Side-chain edits to a minibinder against a Caldicellulosiruptor MarR-family regulator

The site on this MarR-family transcriptional regulator from Caldicellulosiruptor poses a problem of mixed chemistry. Its helices present aliphatic and aromatic side chains among lysines, arginines and acidic groups, so a binder must cover nonpolar surface while accommodating nearby charges. All structures and effects on binding described here are computed predictions, not laboratory measurements.

Target sequence: MELREKKIKLLKLLKEVSIKVRDALKYRGDDVEIPASHWMIMSVLDKNGEMKVGDLSNVLGLSNSTVSGILDKLEKLGYIERSRSTEDRRVVWVRTTQKFKDSLKKHFKEAEKQFENLLSKATEQEIDKIIEGFETLKNILDREQLEKF

Starting design, a helical minibinder of 92 residues: SEEEKRRISRYLIFFFFDALDILDELEEEGDEEAESVIEIVILALFLSLLSGGPSKSSRSIIRKVEAKSSKKNPRINMLVRAFIFFFGDDDD

The two are predicted to dock like this:
């Protein structure tokens, strides 16, 4: 197998393995699968705390109407709250709720158990091989990344 | 704080899974150019996971993707802008 073909196979394997891990560890807030765009908004809000809808739109590169539609869905789920500014009633503030924070903690605990189960049938030798491969890949990626850009 | 750093690292896993979801959607649509772009993002996120957090290199790659691809694919743009906001406040 040519080196170019080996590189292509490596990227395909990385993708396939990552998809299998994601599928086994999927987050399920209240047993509802939540789209990526909704989680990105929740992540930004959780890091920053309260944000104006306009600032959230700017950060994410989305229109105010798109953000408002996503926030409507998240509010129905109880994951966010909105409030109007007393200084300018056209300004709306958004924050995450305790329900969201609790659901996230539960998910991370479940994901840790599921990951343990994924590897529970692997032999020590198989784990060692995987670790060696990932360490090699990490070293290659660390020295090569800046040269591509 | 250490508690905040652990919470932020857990969000890195979310960004990684979100990038894979975007890749699935782009593959269904047959947008090969966008597939190549999101695959670069996936690699940068994977490196960040192996290092226990976003590295200077991973953040630089994400910023370059944001600059080159922001208008062409809204889903990729949203992901990389959220990443930069969430992880990009380090002064290096």
């Amino acid at each position: 197998m040519e080196l170019r073909e080996k590189k292509i196979k490596l990227l395909k394997l990385l993708k396939e393995v990552s998809i299998k891990v994601r599928d086994a560890l999927k987050y399920r807030g209240d047993d509802v699968e939540i789209p990526a765009s909704h989680w990105m908004i929740m992540s930004v809000l959780d890091k920053n705390g309260e944000m104006k809808v306009g600032d959230l739109s700017n950060v994410l590169g989305l229109s105010n109407s798109t953000v408002s539609g996503i926030l409507d869905k998240l509010e129905k789920l109880g994951y966010i709250e909105r409030s109007r500014s007393t200084e300018d009633r056209r300004v709306v503030w958004v924050r995450t709720t305790q329900k969201f924070k609790d659901s996230l903690k539960k998910h991370f605990k479940e994901a840790e158990k599921q990951f343990e189960n994924l590897l529970s049938k692997a032999t020590e030798q198989e784990i060692d091989k995987i670790i060696e491969g990932f360490e090699t890949l990490k070293n290659i990626l660390d020295r090569e990344q800046l040269e591509k850009f | 704080s250490e508690e905040e750093k652990r919470r932020i690292s857990r969000y890195l896993i979310f960004f990684f899974f979100d990038a894979l979801d975007i890749l699935d959607e782009l593959e269904e649509e047959g947008d090969e150019e966008a597939e190549s772009v999101i695959e670069i993002v996936i690699l940068a996120l994977f490196l960040s996971l192996l290092s226990g957090g976003p590295s200077k290199s991973s953040r630089s790659i994400i910023r370059k993707v944001e600059a080159k691809s922001s208008k062409k694919n809204p889903r990729i743009n949203m992901l990389v802008r959220a990443f930069i906001f969430f992880f990009g406040d380090d002064d290096d």

Edited residues belong to the binder, and the residues they touch belong to the target. Each trial is made on the current lead, the best design so far, and compared with it.

Trial 1. Arg81Lys alters a helix 4 residue that hydrogen-bonds to the backbone of target Asn58 and Val59 and lies against Val59, Leu60 and Gly61. The predicted effect is neutral, and the edit is not kept. Lysine retains the packing without the hydrogen bonds, suggesting that those bonds add little.

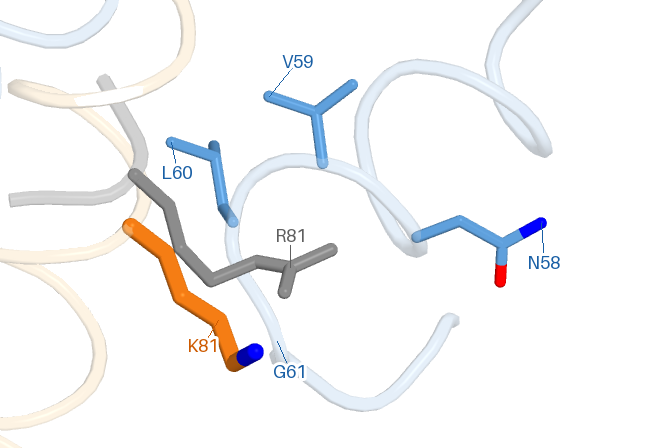
Arg81Lys beside target Asn58, Val59, Leu60 and Gly61, with the old side chain gray, the new one orange and target residues blue. Throughout, dashed lines are the polar contacts of just the one model drawn; the text goes by what most predictions agree on, which may be fewer bonds.

Trial 2. Arg10Gln replaces a helix 1 arginine resting against target Phe108. The predicted effect is positive, and this variant becomes the current lead. Glutamine still meets Phe108, while binder Phe85 gains contact with target Lys47. A shorter, uncharged side chain may sit more comfortably here, though the contacts do not clearly explain the gain.

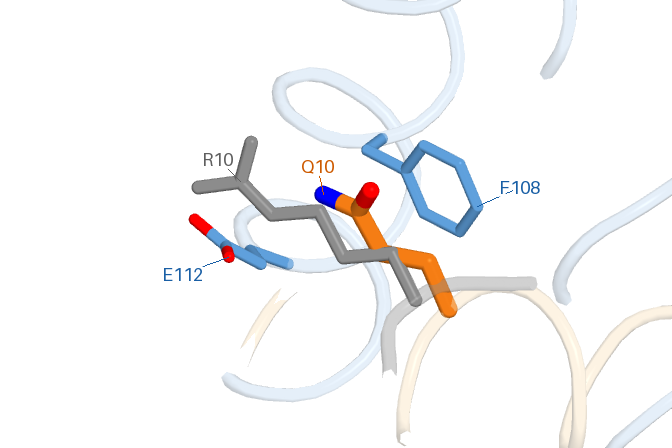
Arg10Gln with target Phe108 and Glu112.

Trial 3. Ser60Arg changes a helix 3 serine that has no stable contact with the target. The predicted effect is negligible, so the current lead stands. Arginine finds no lasting partner either, which probably explains the indifference, although binder Tyr11 loses its packing against target Asp46.

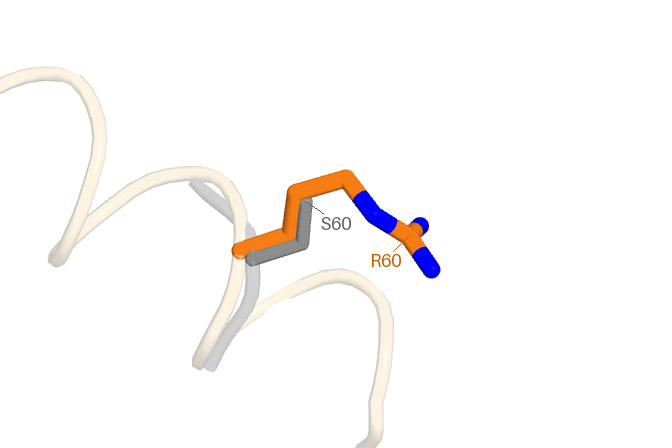
Ser60Arg, with no target residue near enough to draw.

Trial 4. Phe14Tyr, Phe15Lys, Leu23Ala and Leu47Tyr are made together. In helix 1, Phe14 touches target Trp39, Leu104, His107 and Phe108, Phe15 touches Ser43, and Leu23 touches Lys15; in helix 2, Leu47 meets Leu141. Their combined predicted effect is negative, and all are dropped. Tyr14, Lys15 and Tyr47 of the binder form hydrogen bonds to target His107, Ser43 and Asp142, respectively. However, Tyr14 leaves Leu104, Ala23 loses touch with the target, and the salt bridge from binder Glu39 to target Lys15 disappears. The new polar contacts may not repay such losses, but no single edit can be blamed.

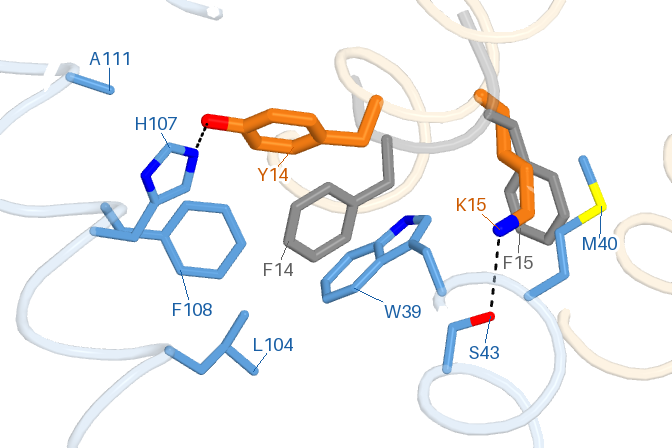
Phe14Tyr and Phe15Lys among target Trp39, Met40, Ser43, Leu104, His107 and Phe108.

Trial 5. Glu27Trp replaces a helix 1 glutamate that forms a salt bridge with target Lys15. The predicted effect is strongly negative, and the edit is discarded. The variant cannot be placed reliably on the target, so its contacts are unknown. Loss of the charge pair, the bulk of the indole ring, or both could be responsible.

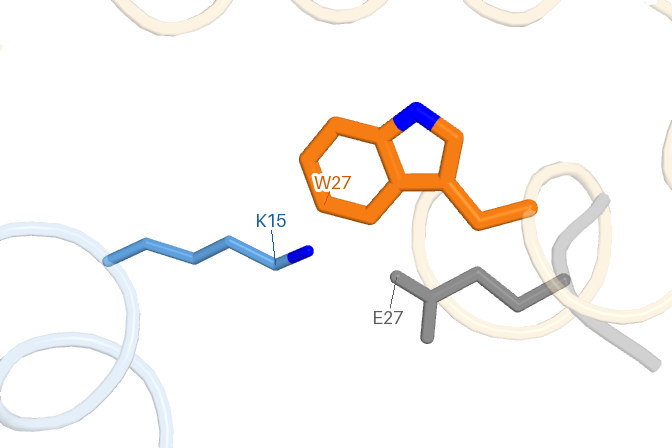
Glu27Trp, overlaid on the earlier design's pose, near target Lys15.

Trial 6. Leu50Ile edits a helix 2 residue lying against target Phe134 and Leu137. With a neutral predicted effect, the current lead is unchanged. Isoleucine reaches the same partners, so this nonpolar patch appears to accept either branching pattern.

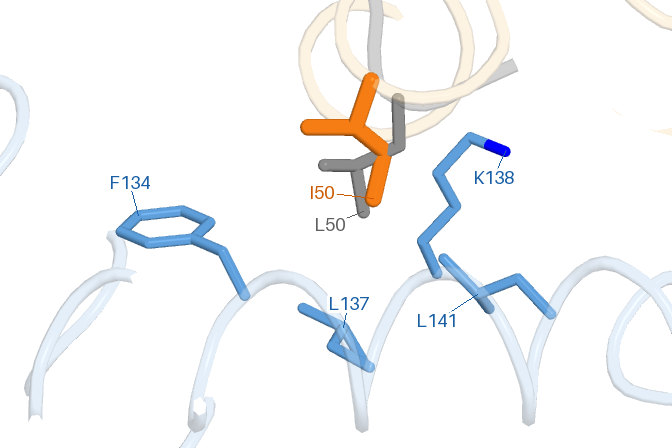
Leu50Ile with target Phe134, Leu137, Lys138 and Leu141.

Trial 7. Met78Leu concerns a helix 4 methionine that contacts target Ser37, Met40, Leu60 and Leu62. The predicted effect is again neutral, and methionine stays. Leucine keeps these contacts, though binder Arg81 no longer leans on target Val59. Hydrophobic bulk seems to matter more here than methionine's sulfur or flexibility.

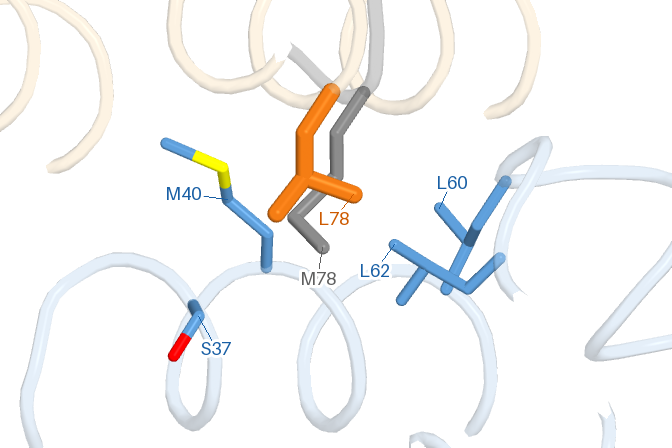
Leu78 and the original methionine (Met78Leu) among target Ser37, Met40, Leu60 and Leu62.

Trial 8. Phe85Val exchanges a helix 4 ring that spans target Val44, Lys47, Asn48 and Val59. The predicted effect is negligible, and the edit is not adopted. Valine reaches only Val44 and Val59, implying that covering these nonpolar residues may be sufficient.

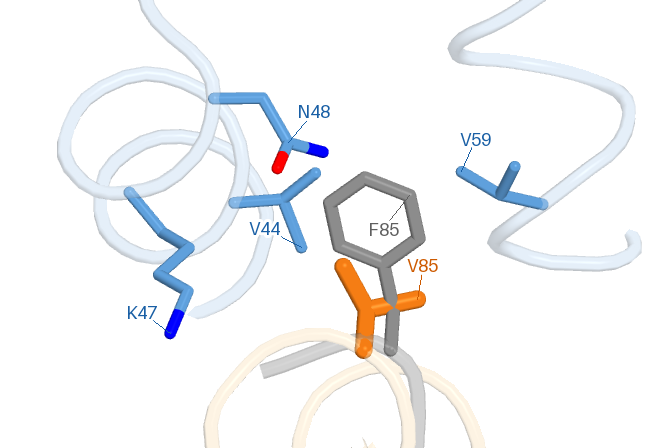
Phe85Val with target Val44, Lys47, Asn48 and Val59.

Trial 9. Phe14Pro, Phe17Leu, Ser60Arg and Lys64Arg are combined. In helix 1, Phe14 contacts target Trp39, Leu104, His107 and Phe108, and Phe17 contacts Arg22 and Leu25; Ser60 and Lys64, in helix 3, have no steady partners. Together they have a positive predicted effect, and all pass into the current lead.

The binder shifts on the target. Pro14 sits against Trp39 and Met40, Leu17 keeps Arg22 and Leu25, Arg60 grazes Leu141 and Gln145, and Arg64 grazes Glu147. Binder Ile13, Phe15 and Phe16 gain contact with target Phe108, Met40 and Val21, respectively, while binder Asp18 leaves Met40 and Asp21 loses a salt bridge to target Lys26. Smaller side chains may let helix 1 settle better against nonpolar surface. Credit remains with the group, although Ser60Arg alone was neutral in trial 3.

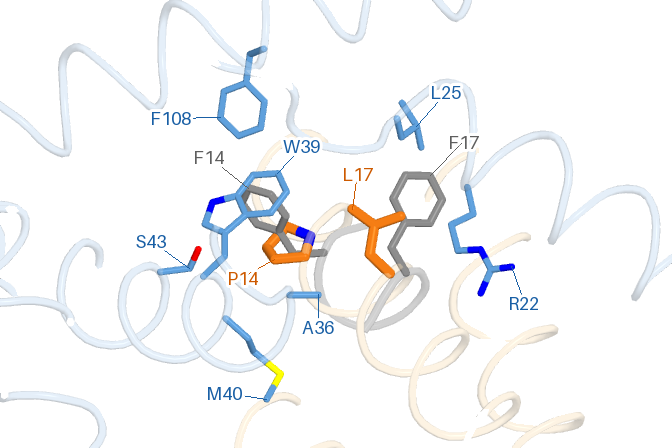
Phe14Pro and Phe17Leu near target Arg22, Leu25, Trp39, Met40 and Phe108.

Trial 10. Phe86His alters a helix 4 residue that lies along target Ser43, Val44 and Lys47 and shares a backbone hydrogen bond with Lys47. A large negative effect is predicted, and phenylalanine is retained. No dependable binding arrangement emerges for the variant. The smaller, more polar imidazole is plausibly a poor cover for Val44 and the aliphatic stem of Lys47.

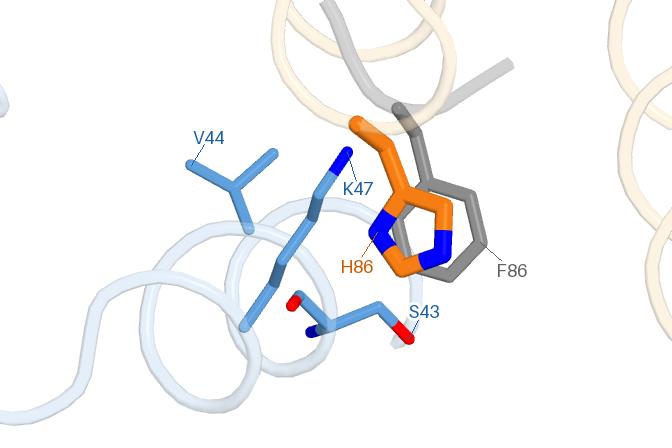
Phe86His with target Ser43, Val44 and Lys47.

Trial 11. Phe15Ile, Asp21Leu, Asp24His and Leu43Ile are introduced at once. In helix 1, Phe15 meets target Met40, Asp21 brushes Arg22 and Ala36, and Asp24 forms a salt bridge with Arg22; Leu43, in helix 2, touches Leu14. The predicted effect is strongly negative, and none is carried forward. The position of the binder becomes uncertain. Removing both carboxylates near Arg22 is a plausible cause, but it cannot be separated from the reshaped hydrophobic side chains.

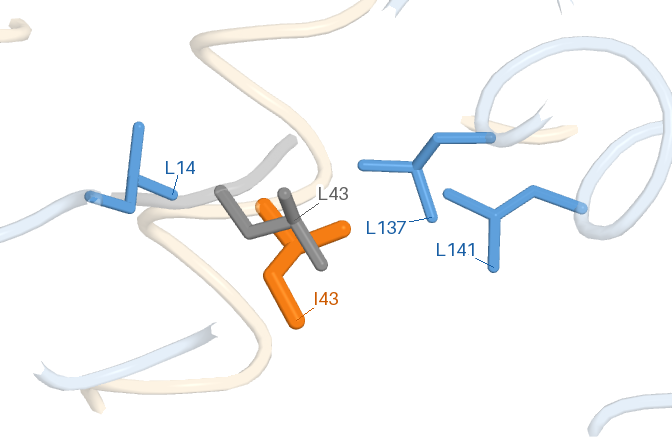
Leu43Ile with target Leu14, Leu137 and Leu141.

Trial 12. Leu20Val shortens a helix 1 residue touching target Ser18 and Arg22. The current lead stays, as the predicted effect is neutral. Valine keeps both partners and adds Ile19. Elsewhere, binder Arg64 gains a hydrogen bond to the backbone of target Leu146, and binder Ser57 loses contact with Leu141. These small changes may offset one another.

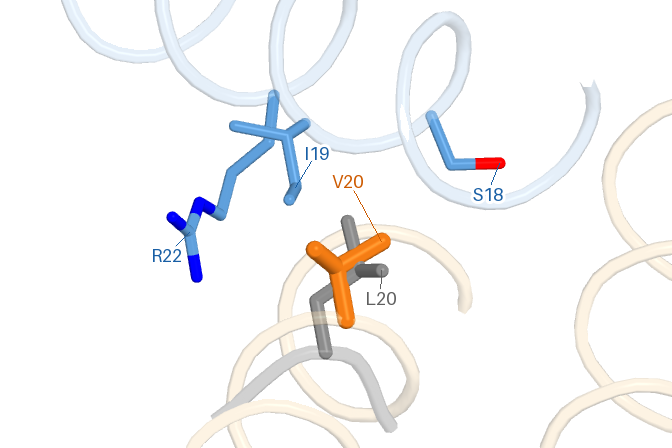
Leu20Val beside target Ser18, Ile19 and Arg22.

Trial 13. Asp18Tyr replaces a helix 1 aspartate that touches target Ala36 and Ser37 and hydrogen-bonds to the Ser37 backbone. Here the predicted effect is positive, and the variant becomes the current lead. Tyrosine gives up the hydrogen bond but covers Ala36, Ser37 and Met40. Binder Leu79 loses contact with Met40, and Tyr11 regains its packing against target Asp46. An aromatic ring probably suits this uncharged patch better than a carboxylate, which is costly to bury.

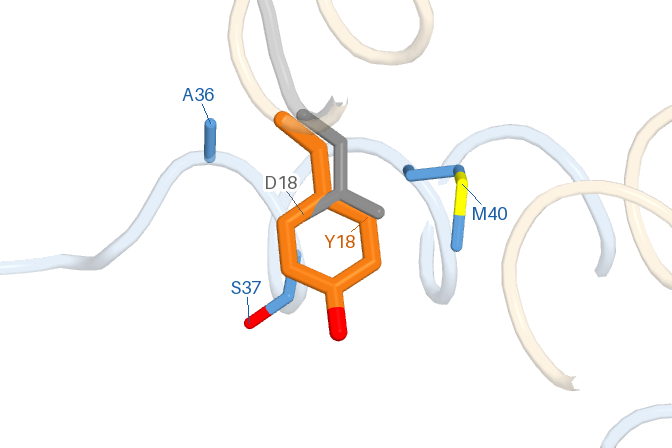
Asp18Tyr with target Ala36, Ser37 and Met40.

Trial 14. Ile61Thr changes a helix 3 residue in contact with Phe149, at the target's C-terminus. No appreciable effect is predicted, and isoleucine stays. Threonine has no stable partner, binder Ile40 and Arg64 also lose Phe149, and Ser57 loses Leu141. This end of the target therefore seems to contribute little.

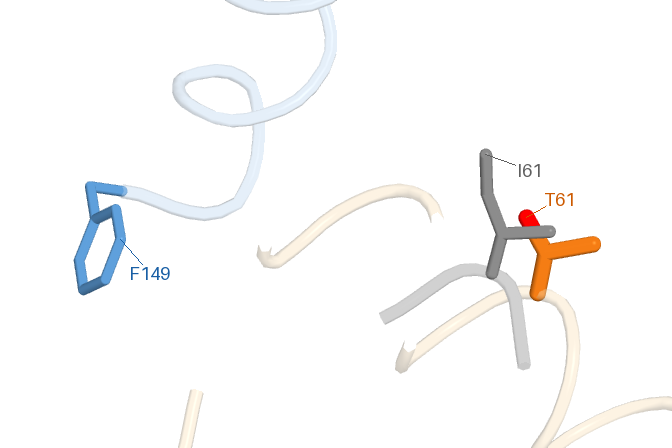
Ile61Thr near target Phe149.

Trial 15. Glu39Leu replaces a helix 2 glutamate paired with target Lys15 in a salt bridge. The predicted effect is neutral, leaving the current lead in place. Leucine rests against the lysine instead. That nonpolar contact may compensate, or binder Glu27 may supply enough countercharge.

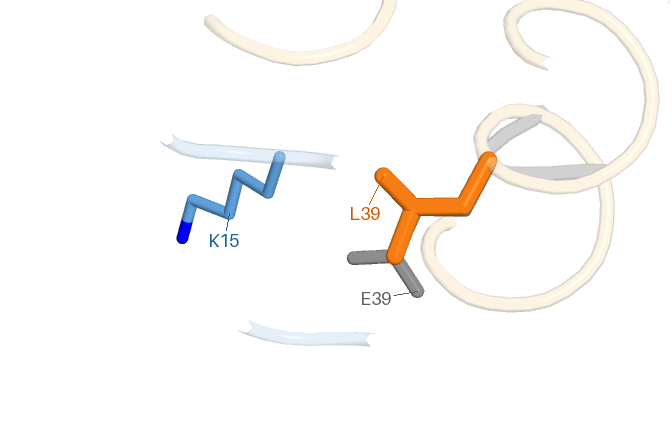
Glu39Leu beside target Lys15.

Trial 16. Leu20Val is tried on the lead that now carries Tyr18, where Leu20 touches target Ser18 and Arg22 and shares a backbone hydrogen bond with Arg22. Once more the predicted effect is neutral, and leucine is kept. Valine adds Ile19 but lacks the hydrogen bond; binder Glu39 loses its salt bridge to target Lys15, and Phe86 its contact with Val44. The position appears to tolerate either aliphatic side chain.

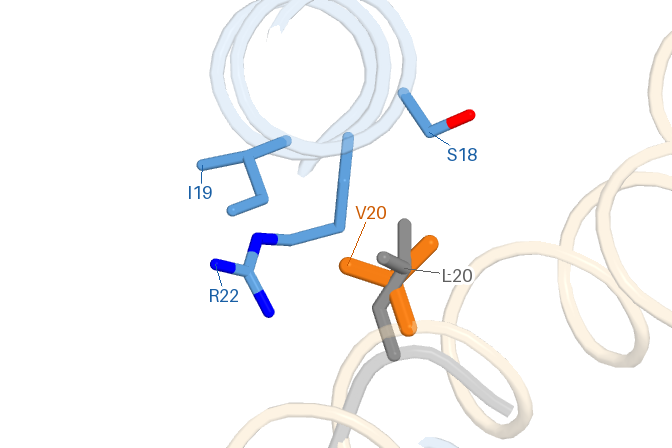
Leu20Val with target Ser18, Ile19 and Arg22.

The best design overall comes from trial 13 and carries Arg10Gln, Phe14Pro, Phe17Leu, Asp18Tyr, Ser60Arg and Lys64Arg. Its predicted binding is far better than that of the starting design, and its interface is modelled with confidence.

Final design: SEEEKRRISQYLIPFFLYALDILDELEEEGDEEAESVIEIVILALFLSLLSGGPSKSSRRIIRRVEAKSSKKNPRINMLVRAFIFFFGDDDD

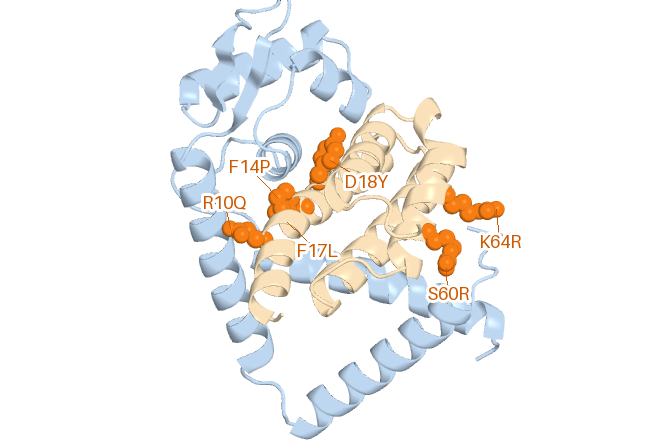
The final complex, with the target pale blue, the binder pale orange and side chains that differ from the start as orange spheres.

The predictions favor an interface carried by binder helices 1 and 4, with nonpolar support from helix 2. In helix 1, they prefer glutamine to arginine at position 10, beside target Phe108, and tyrosine to aspartate at position 18, over Ala36, Ser37 and Met40. The smaller Pro14 and Leu17 are favored only as part of a group. In helix 4, Phe86 is preferred against target Ser43, Val44 and Lys47. Acidic side chains suit the basic part of the site, with binder Glu27 facing target Lys15 and, less certainly, Asp21 and Asp24 facing Arg22.

Binder positions 20, 50, 78 and 85 accept the alternative aliphatic residues tried, while 39, 61 and 81 each give up contacts at no evident predicted cost. The models argue against tryptophan at 27, histidine at 86 and, tentatively, removing both acids near target Arg22. They also suggest that extra hydrogen bonds are not worth pursuing at the expense of existing packing and charge pairs.